# Designing a minibinder against a Gracilibacillus response regulator

How does a small protein cover an oily patch that has charges along its edge? Nonpolar side chains gain from being shielded from water, while charged ones pay for burial unless they find a partner. A site on a response regulator from Gracilibacillus posed that problem, with leucine, isoleucine and phenylalanine lying close to glutamate, aspartate and arginine.

The target sequence, possibly a single domain of the protein, was: MQKTVLVVDDQMGIRLLLEEVIQSEGYQVELAMNGREADEFIQKKAPDLIILDYKLPIIDGATLLKQLEDQGLMIPTIVMSGLPERAQEQVKGIKSVKKITEKPFQLDDMRQMVHSLLRE

The starting binder, 66 residues long, was: SMSEEEKRRYVEEIKRRLGEEYGVPEELVEEAVELFLQFLNNPDPTRAELEELADLIVRAILKMMQ

Backbone model:
Amino acid sequence: MQKTVLVVDDQMGIRLLLEEVIQSEGYQVELAMNGREADEFIQKKAPDLIILDYKLPIIDGATLLKQLEDQGLMIPTIVMSGLPERAQEQVKGIKSVKKITEKPFQLDDMRQMVHSLLRE
Amino acid sequence: SMSEEEKRRYVEEIKRRLGEEYGVPEELVEEAVELFLQFLNNPDPTRAELEELADLIVRAILKMMQ
């Protein structure tokens, strides 16, 4: 009954750092480098949580999340952004977005958000 | 708040571990340092927080090499 977190970020270092952080908390982690890879993974197997860079190549974060909601896939999502106020305006109305965090983020803040959203 | 000298000391430790201890190519050592510096933009990290960040980055880079 291990929960799965999908991390979506085009920066390899960020993806691997988050993988280490989240796996150390006992969760399974899958990685995607862009919105297309993320969509392919999600269609095959919906994760329990998405951690998503707002600014992604190919399909941006807001577009991906809107498409998933239109399909009825309501996966809790943490959005990472270098400009969190702007990201908040752009994802306004997307119900799956539960948290918006600054990038870079503090490790303990990320752990707390993940635990809070996967609580059971 | 941690001084710039202390932050530089952690950068030197990352370089030493990856380069000298594990033989990681210089290009990857530079990427690890860039990642560490990106996260140092958080105000007021404690020494414990920086030690953990450095360890996680080293592990992440070593995993890349596999």

Every structure and binding outcome here came from a prediction model, and none from an experiment.

The binder approached with its second and third helices and the loop between them. It faced one target helix running through Met12 to Gln23, a loop containing Pro104 and Phe105, and another helix bearing Leu107, Asp108 and Arg111. Each mutant was made from the best design so far and compared with it.

## F39Y, E52D and M65A

The binder's Phe39 lay against the target's Ile14, Leu17, Pro104 and Phe105. Glu52 touched the target's Leu107 and formed a salt bridge with Arg111, close to the like-charged Asp108. Met65 had no lasting contact.

The replacements made the binder stickier in the prediction, and all were carried forward. Tyr39 kept the same four partners, while the shorter Asp52 left Leu107 but held the bridge. The binder's Leu56 and Arg59 also gained packing against the target's Val21 and Glu20, respectively. A closer fit may have helped, though no single replacement could be credited.

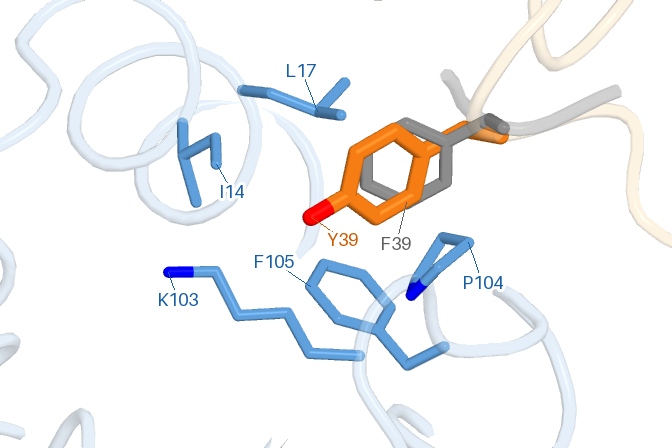
F39Y beside the target's Ile14, Leu17, Pro104 and Phe105, with the old side chain gray, the new one orange and target residues blue. Throughout, dashed lines are the polar contacts of just the one model drawn; some don't hold up in repeat predictions, and the text doesn't count them.

## N41H and M64P

The binder's Asn41 hydrogen-bonded to the backbone of the target's Pro104, and Met64 rested on the target's Met12 and Leu16.

Relative to the best design so far, this mutant was predicted to bind far worse and was dropped. The model could not place it with confidence. Proline lacks the backbone hydrogen that a helix needs, and histidine may not have reproduced asparagine's bond, so either could have been responsible.

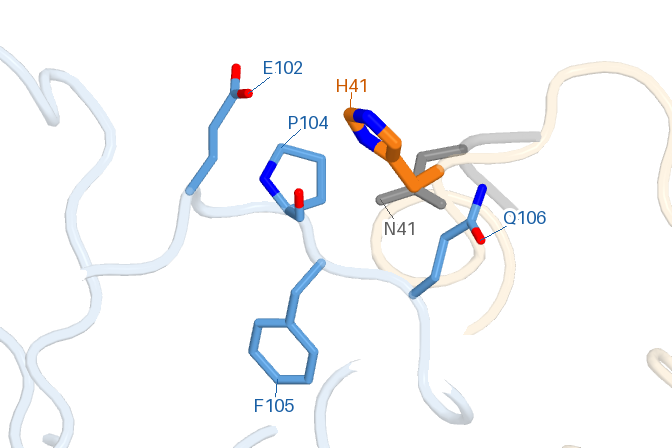
N41H near the target's Pro104, Phe105 and Gln106.

## E31G and L56N

The binder's Glu31 only grazed the target's Gly13, whereas Leu56 sat against the target's Glu20, Val21 and Leu107.

This mutant was a much poorer binder in the model and was set aside. No reliable complex emerged. Asparagine probably suited the largely nonpolar surroundings badly, and glycine may also have loosened the second helix.

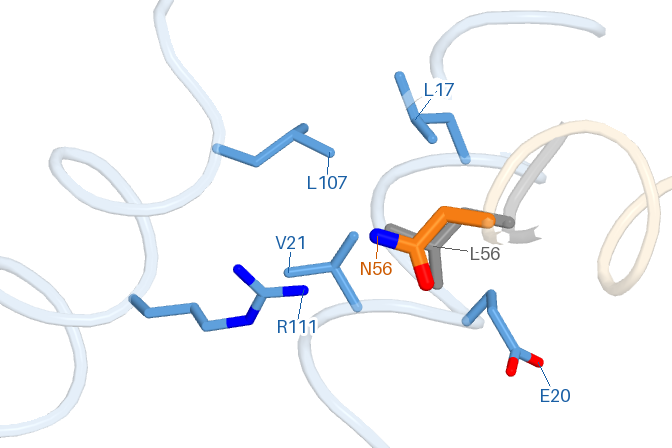
L56N among the target's Leu17, Glu20, Val21 and Leu107.

## L53I, R59D and A60V

Along the binder's third helix, Leu53, Arg59 and Ala60 met the target's Leu107, Glu20 and Leu16, respectively.

The replacements sharply weakened predicted binding and were discarded. The binder's position became uncertain. Aspartate would have brought a negative charge toward the target's Glu20, while isoleucine and valine, which branch close to the backbone, may have fitted the helix poorly.

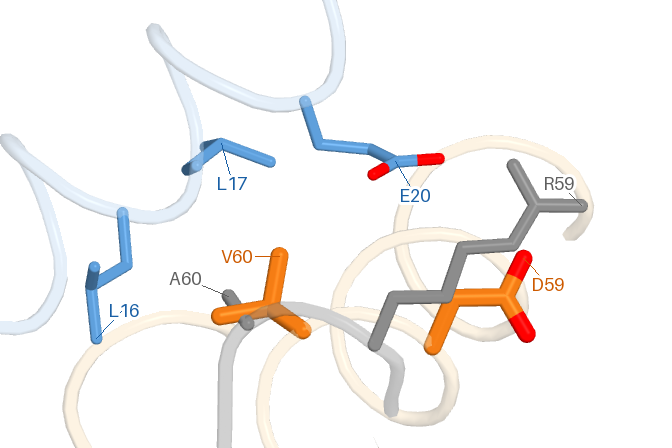
A60V and R59D near the target's Leu16, Leu17 and Glu20.

## Y39L, N41M and K63S

The binder's Tyr39 covered the target's Ile14, Leu17, Pro104 and Phe105, and Asn41 bonded to the Pro104 backbone. Lys63 lay on the target's Leu16 and formed salt bridges with Glu19 and Glu20.

By the model's reckoning, this mutant was a far weaker binder, and it was not kept. It had no dependable binding pose. Giving up an aromatic ring, a side-chain hydrogen bond and a positive charge together was plausibly too much.

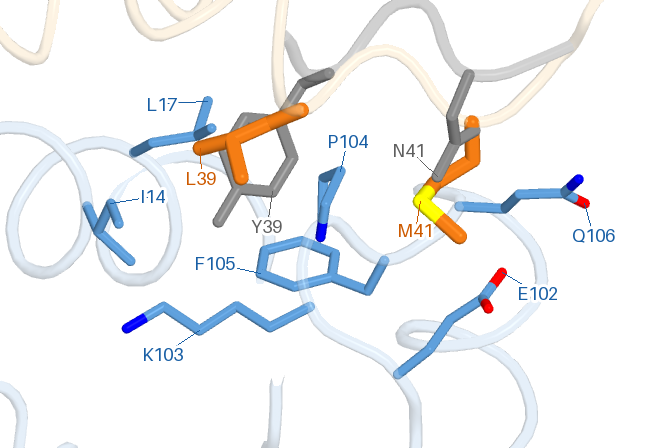
Y39L and N41M, laid onto the earlier design's pose, near the target's Ile14, Leu17, Pro104 and Phe105.

## D52T and I57V

The binder's Asp52 paired with the target's Arg111, near Asp108, while Ile57 just brushed the target's Leu17.

The pair left the binder less sticky in the prediction, so the best design so far stood. Val57 kept the faint contact, but Thr52 only skimmed the target's Leu107 and Arg111. The lost salt bridge was the likelier cost, apparently outweighing any relief from repulsion by Asp108.

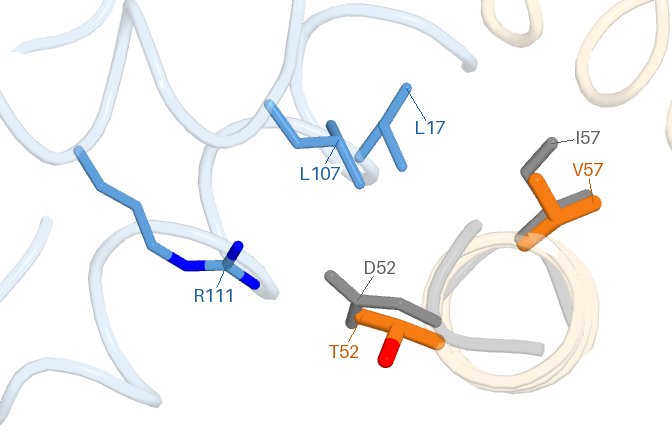
D52T and I57V with the target's Leu17, Leu107 and Arg111.

## V29I and Q38T

The binder's Val29 made no sustained contact with the target, and Gln38 leaned on the target's Pro104.

Against the best design so far, this mutant was expected to bind better, and it took over. Ile29 stayed clear of the target and Thr38 still met Pro104, so the contacts did not explain the gain. Compact threonine may have suited the proline ring, or isoleucine may have improved the binder's own packing.

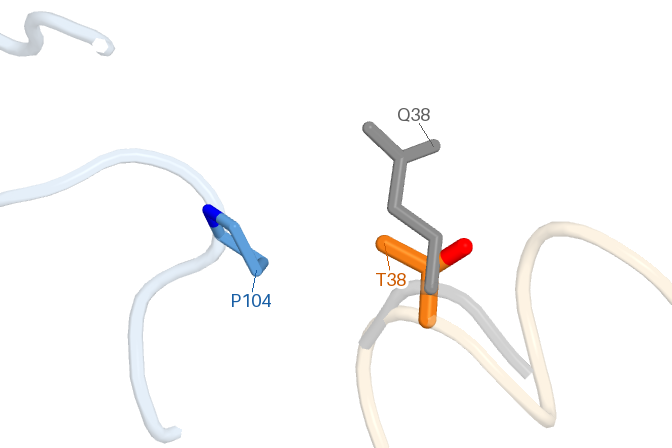
Q38T beside the target's Pro104.

## E49Q and I57V

The binder's Glu49 sat near the target's Asp108, one negative charge facing another. Ile57 lightly touched the target's Leu17.

This mutant was computed to be a better binder, and both replacements were retained. Gln49 made slight contact with Asp108, Val57 still brushed Leu17, and the binder's Asn41 gained packing on the target's Pro104. Since I57V had also appeared in a losing mutant, removing the repulsion was the more plausible benefit.

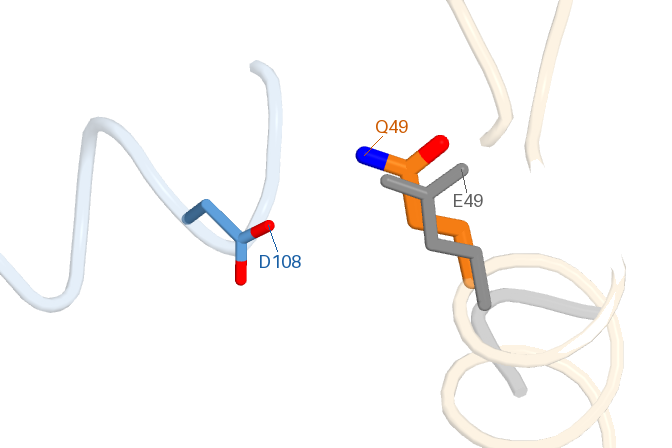
E49Q beside the target's Asp108.

## T38K and D52E

The binder's Thr38 rested on the target's Pro104, and Asp52 formed its bridge to Arg111.

These replacements lowered predicted binding and were rejected. Lys38 still reached Pro104, and Glu52 still paired with Arg111 near Asp108. The contacts left the loss unexplained, although longer, more flexible side chains may have cost more to hold in place.

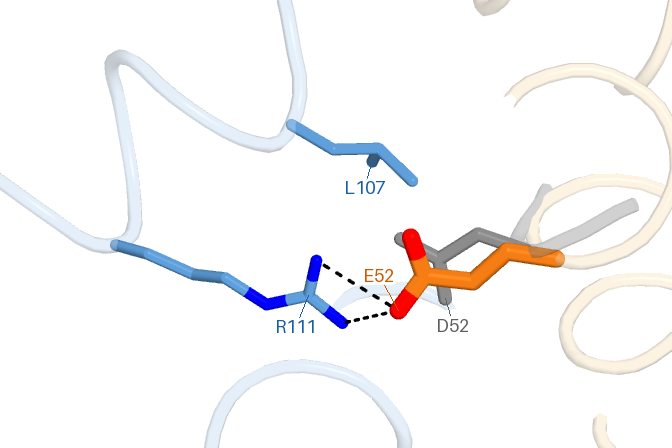
D52E near the target's Leu107 and Arg111.

## L35F and L53A

The binder's Leu35 lay over the target's Gly13 and Leu17, and Leu53 pressed against Leu107.

The model judged this mutant a much weaker binder, and it went no further. Phe35 kept only Gly13, and Ala53 scarcely reached Leu107. The binder's Tyr39 picked up the target's Leu107 and Met64 picked up Gly13, while Asn41 lost its packing on Pro104. This suggested a shifted fit that failed to make up for the two leucines.

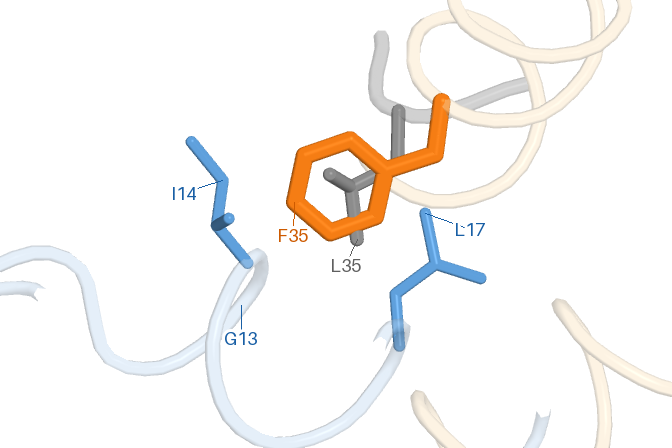
L35F near the target's Gly13, Ile14 and Leu17.

## L53K and K63Y

The binder's Leu53 covered the target's Leu107, while Lys63 lay along Leu16 and bridged to Glu19 and Glu20.

The modelled binder became far less sticky, and the mutant was abandoned. No convincing arrangement was found for the complex. The replacements put a charge at a nonpolar contact and removed one from beside two acids, and both probably hurt.

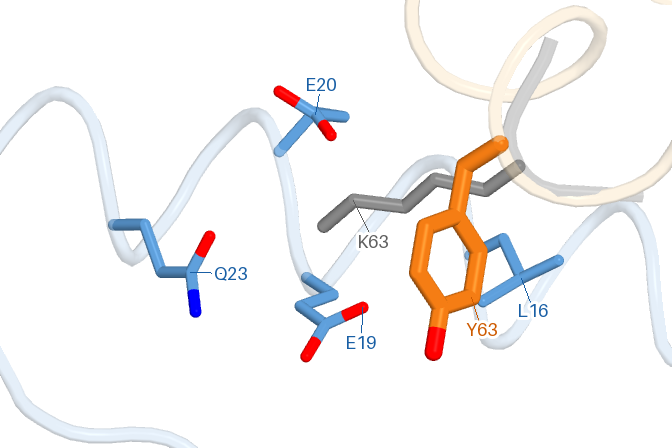
K63Y, laid onto the earlier design's pose, near the target's Leu16, Glu19, Glu20 and Gln23.

## T38Q, Y39F and D52E

These replacements restored three starting residues. The binder's Thr38 had touched the target's Pro104, Tyr39 had covered Ile14, Leu17, Pro104 and Phe105, and Asp52 had paired with Arg111.

Compared with the best design so far, the mutant was predicted to bind worse and was passed over. All three positions kept their partners, so the contacts offered no explanation. D52E had now appeared in two losing mutants, hinting that the shorter acid fitted better, but both had also lost Thr38.

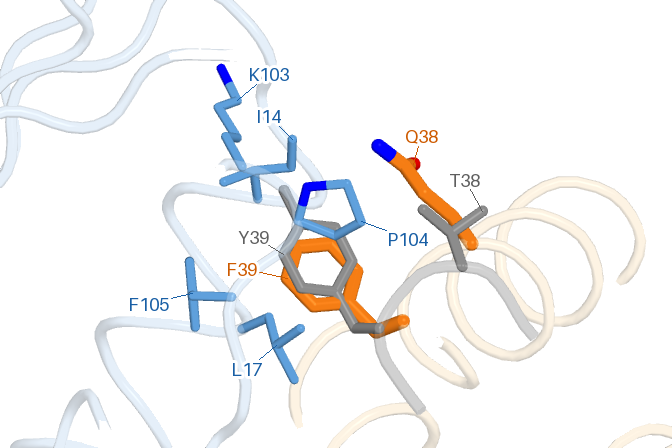
Y39F and T38Q near the target's Ile14, Leu17, Pro104 and Phe105.

## L35I and L53S

The binder's Leu35 contacted the target's Gly13 and Leu17, and Leu53 contacted Leu107.

This mutant was a far poorer binder by prediction and was not adopted. Ile35 lost Leu17, and Ser53 hardly touched Leu107. Again the binder's Met64 gained the target's Gly13 while Asn41 stopped packing on Pro104. The resemblance to L35F with L53A suggested that leucine's reach and shape mattered at one or both positions.

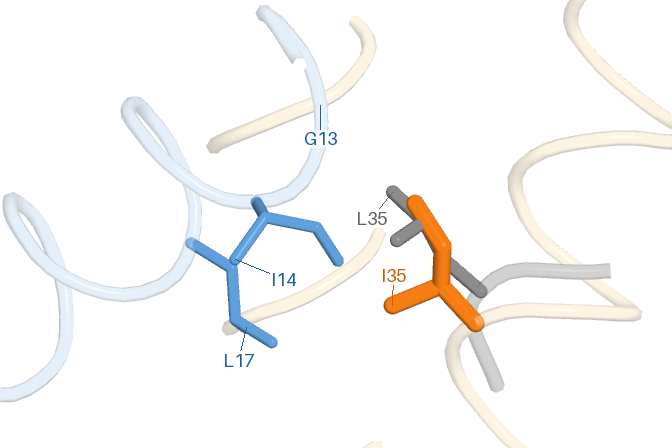
L35I near the target's Gly13, Ile14 and Leu17.

## N42G, L53P and A60L

The binder's Asn42 made glancing contact with the target's Gln106, Leu53 met Leu107, and Ala60 sat against Leu16.

The replacements greatly reduced predicted binding, and none was kept. The model could not settle on a pose. Proline probably disturbed the third helix, and leucine may have been too bulky where alanine had fitted.

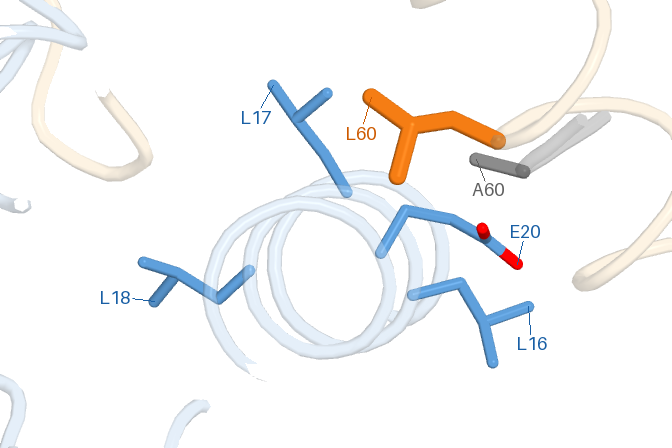
A60L, laid onto the earlier design's pose, near the target's Leu16, Leu17 and Glu20.

## Y10N, A32G and L50M

The binder's Tyr10, Ala32 and Leu50, one in each helix, had no persistent contact with the target.

In the model's estimate, this mutant was a stronger binder, and it became the best design so far. None of the new residues made steady contact either. Any benefit was presumably indirect, perhaps through the way the binder's helices sat together.

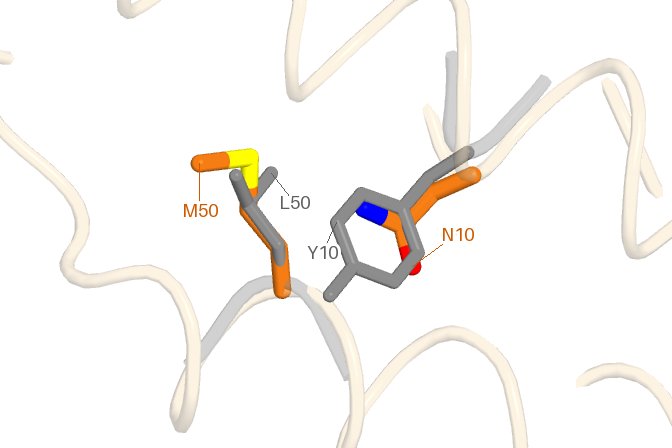
Y10N and L50M, with no target residue close enough to be drawn.

## N41F and M64Y

The binder's Asn41 packed against the target's Pro104 and bonded to its backbone, while its own backbone bonded to Gln106. Met64 spanned the target's Met12, Gly13 and Leu16.

The two rings made the predicted binder much less sticky and were discarded. Phe41 touched Pro104 without either hydrogen bond, and Tyr64 kept only Leu16. The binder's Leu56 lost the target's Leu107 and Lys63 lost Leu16, although Arg59 gained a salt bridge to Glu20. The bulkier side chains seemed to have unseated the interface.

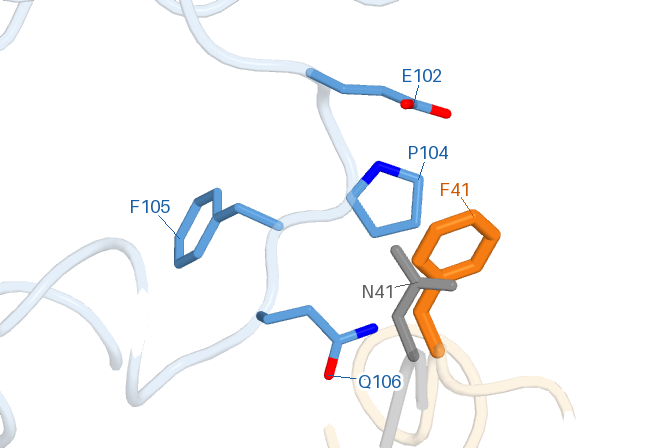
N41F near the target's Pro104, Phe105 and Gln106.

## L56H and K63W

The binder's Leu56 touched the target's Glu20, Val21 and Leu107. Lys63 lay against Leu16 and Glu20, formed salt bridges with Glu19 and Glu20, and hydrogen-bonded to Gln23.

Relative to the best design so far, this mutant was expected to bind far worse and was dropped. His56 lost Leu107, and Trp63 merely brushed Glu20. New packing between the binder's Asn42 and the target's Gln106 was probably small compensation for the lost polar network and nonpolar contact.

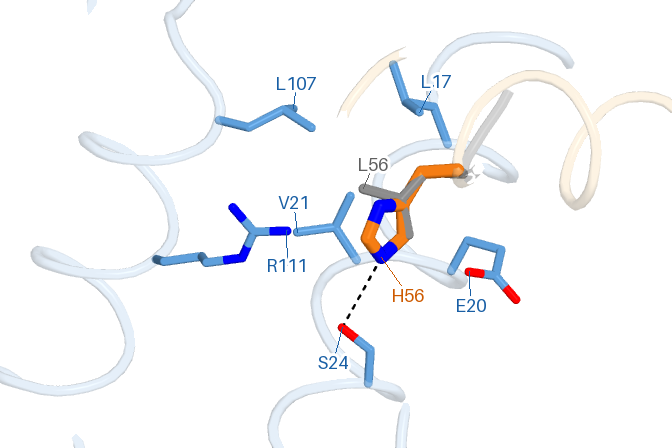
L56H among the target's Leu17, Glu20, Val21 and Leu107.

## L56I and K63R

The binder's Leu56 again began against the target's Glu20, Val21 and Leu107, and Lys63 against Leu16, Glu19, Glu20 and Gln23.

This mutant was modelled as a worse binder and was not carried forward. Ile56 kept all three partners. Arg63 kept Leu16 and both salt bridges, but lost the Gln23 hydrogen bond and the packing on Glu20. Conserving the chemistry probably limited the damage, while the altered shapes still carried a cost.

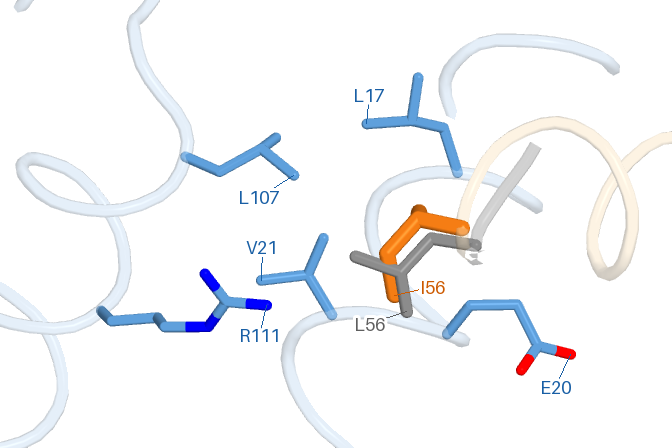
L56I among the target's Leu17, Glu20, Val21 and Leu107.

## The final design

The best design overall carried Y10N, V29I, A32G, Q38T, F39Y, E49Q, L50M, E52D, I57V and M65A.

Its sequence was: SMSEEEKRRNVEEIKRRLGEEYGVPEELIEEGVELFLTYLNNPDPTRAQMEDLADLVVRAILKMAQ

It was predicted to bind far better than the starting design, with a confidently modelled interface.

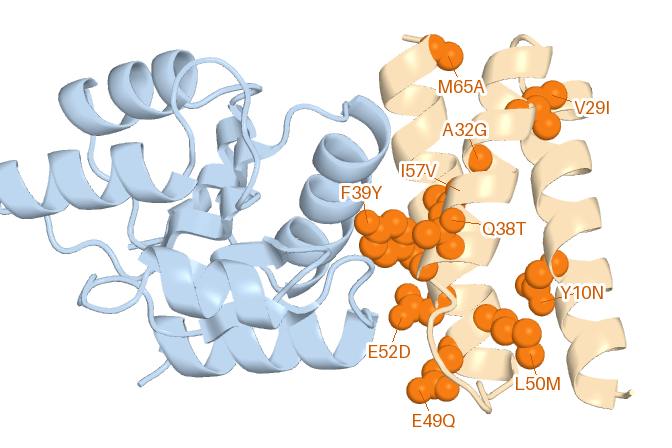
The whole final complex, with the target pale blue, the binder pale orange and side chains that differ from the start as orange spheres.

## What this target wants from a binder

Because replacements always came in groups, the preferences at single positions remained inferences. In the nonpolar center, the predictions favored an aromatic ring at binder position 39, over the target's Ile14, Leu17, Pro104 and Phe105. They favored leucines at 35, 53 and 56, covering the target's Gly13, Leu107 and Val21, with a small alanine at 60 and a flexible methionine at 64 beside Leu16.

Around the edge, they favored matched polar partners. The binder's Lys63 served the target's Glu19, Glu20 and Gln23, with Arg59 also against Glu20. Asp52 paired with the target's Arg111, and neutral Gln49 ended up hydrogen-bonded to Asp108. At the target's loop, Asn41 supplied hydrogen bonds and Thr38 sat on Pro104.

The predictions argued against prolines in the third helix, small or polar residues in place of the interface leucines, large rings at 41, 63 or 64, and acids at 49 or 59 facing the target's own acids. Even mutants that conserved charge and oiliness lost ground in the model, so side-chain length and shape appeared to matter as well.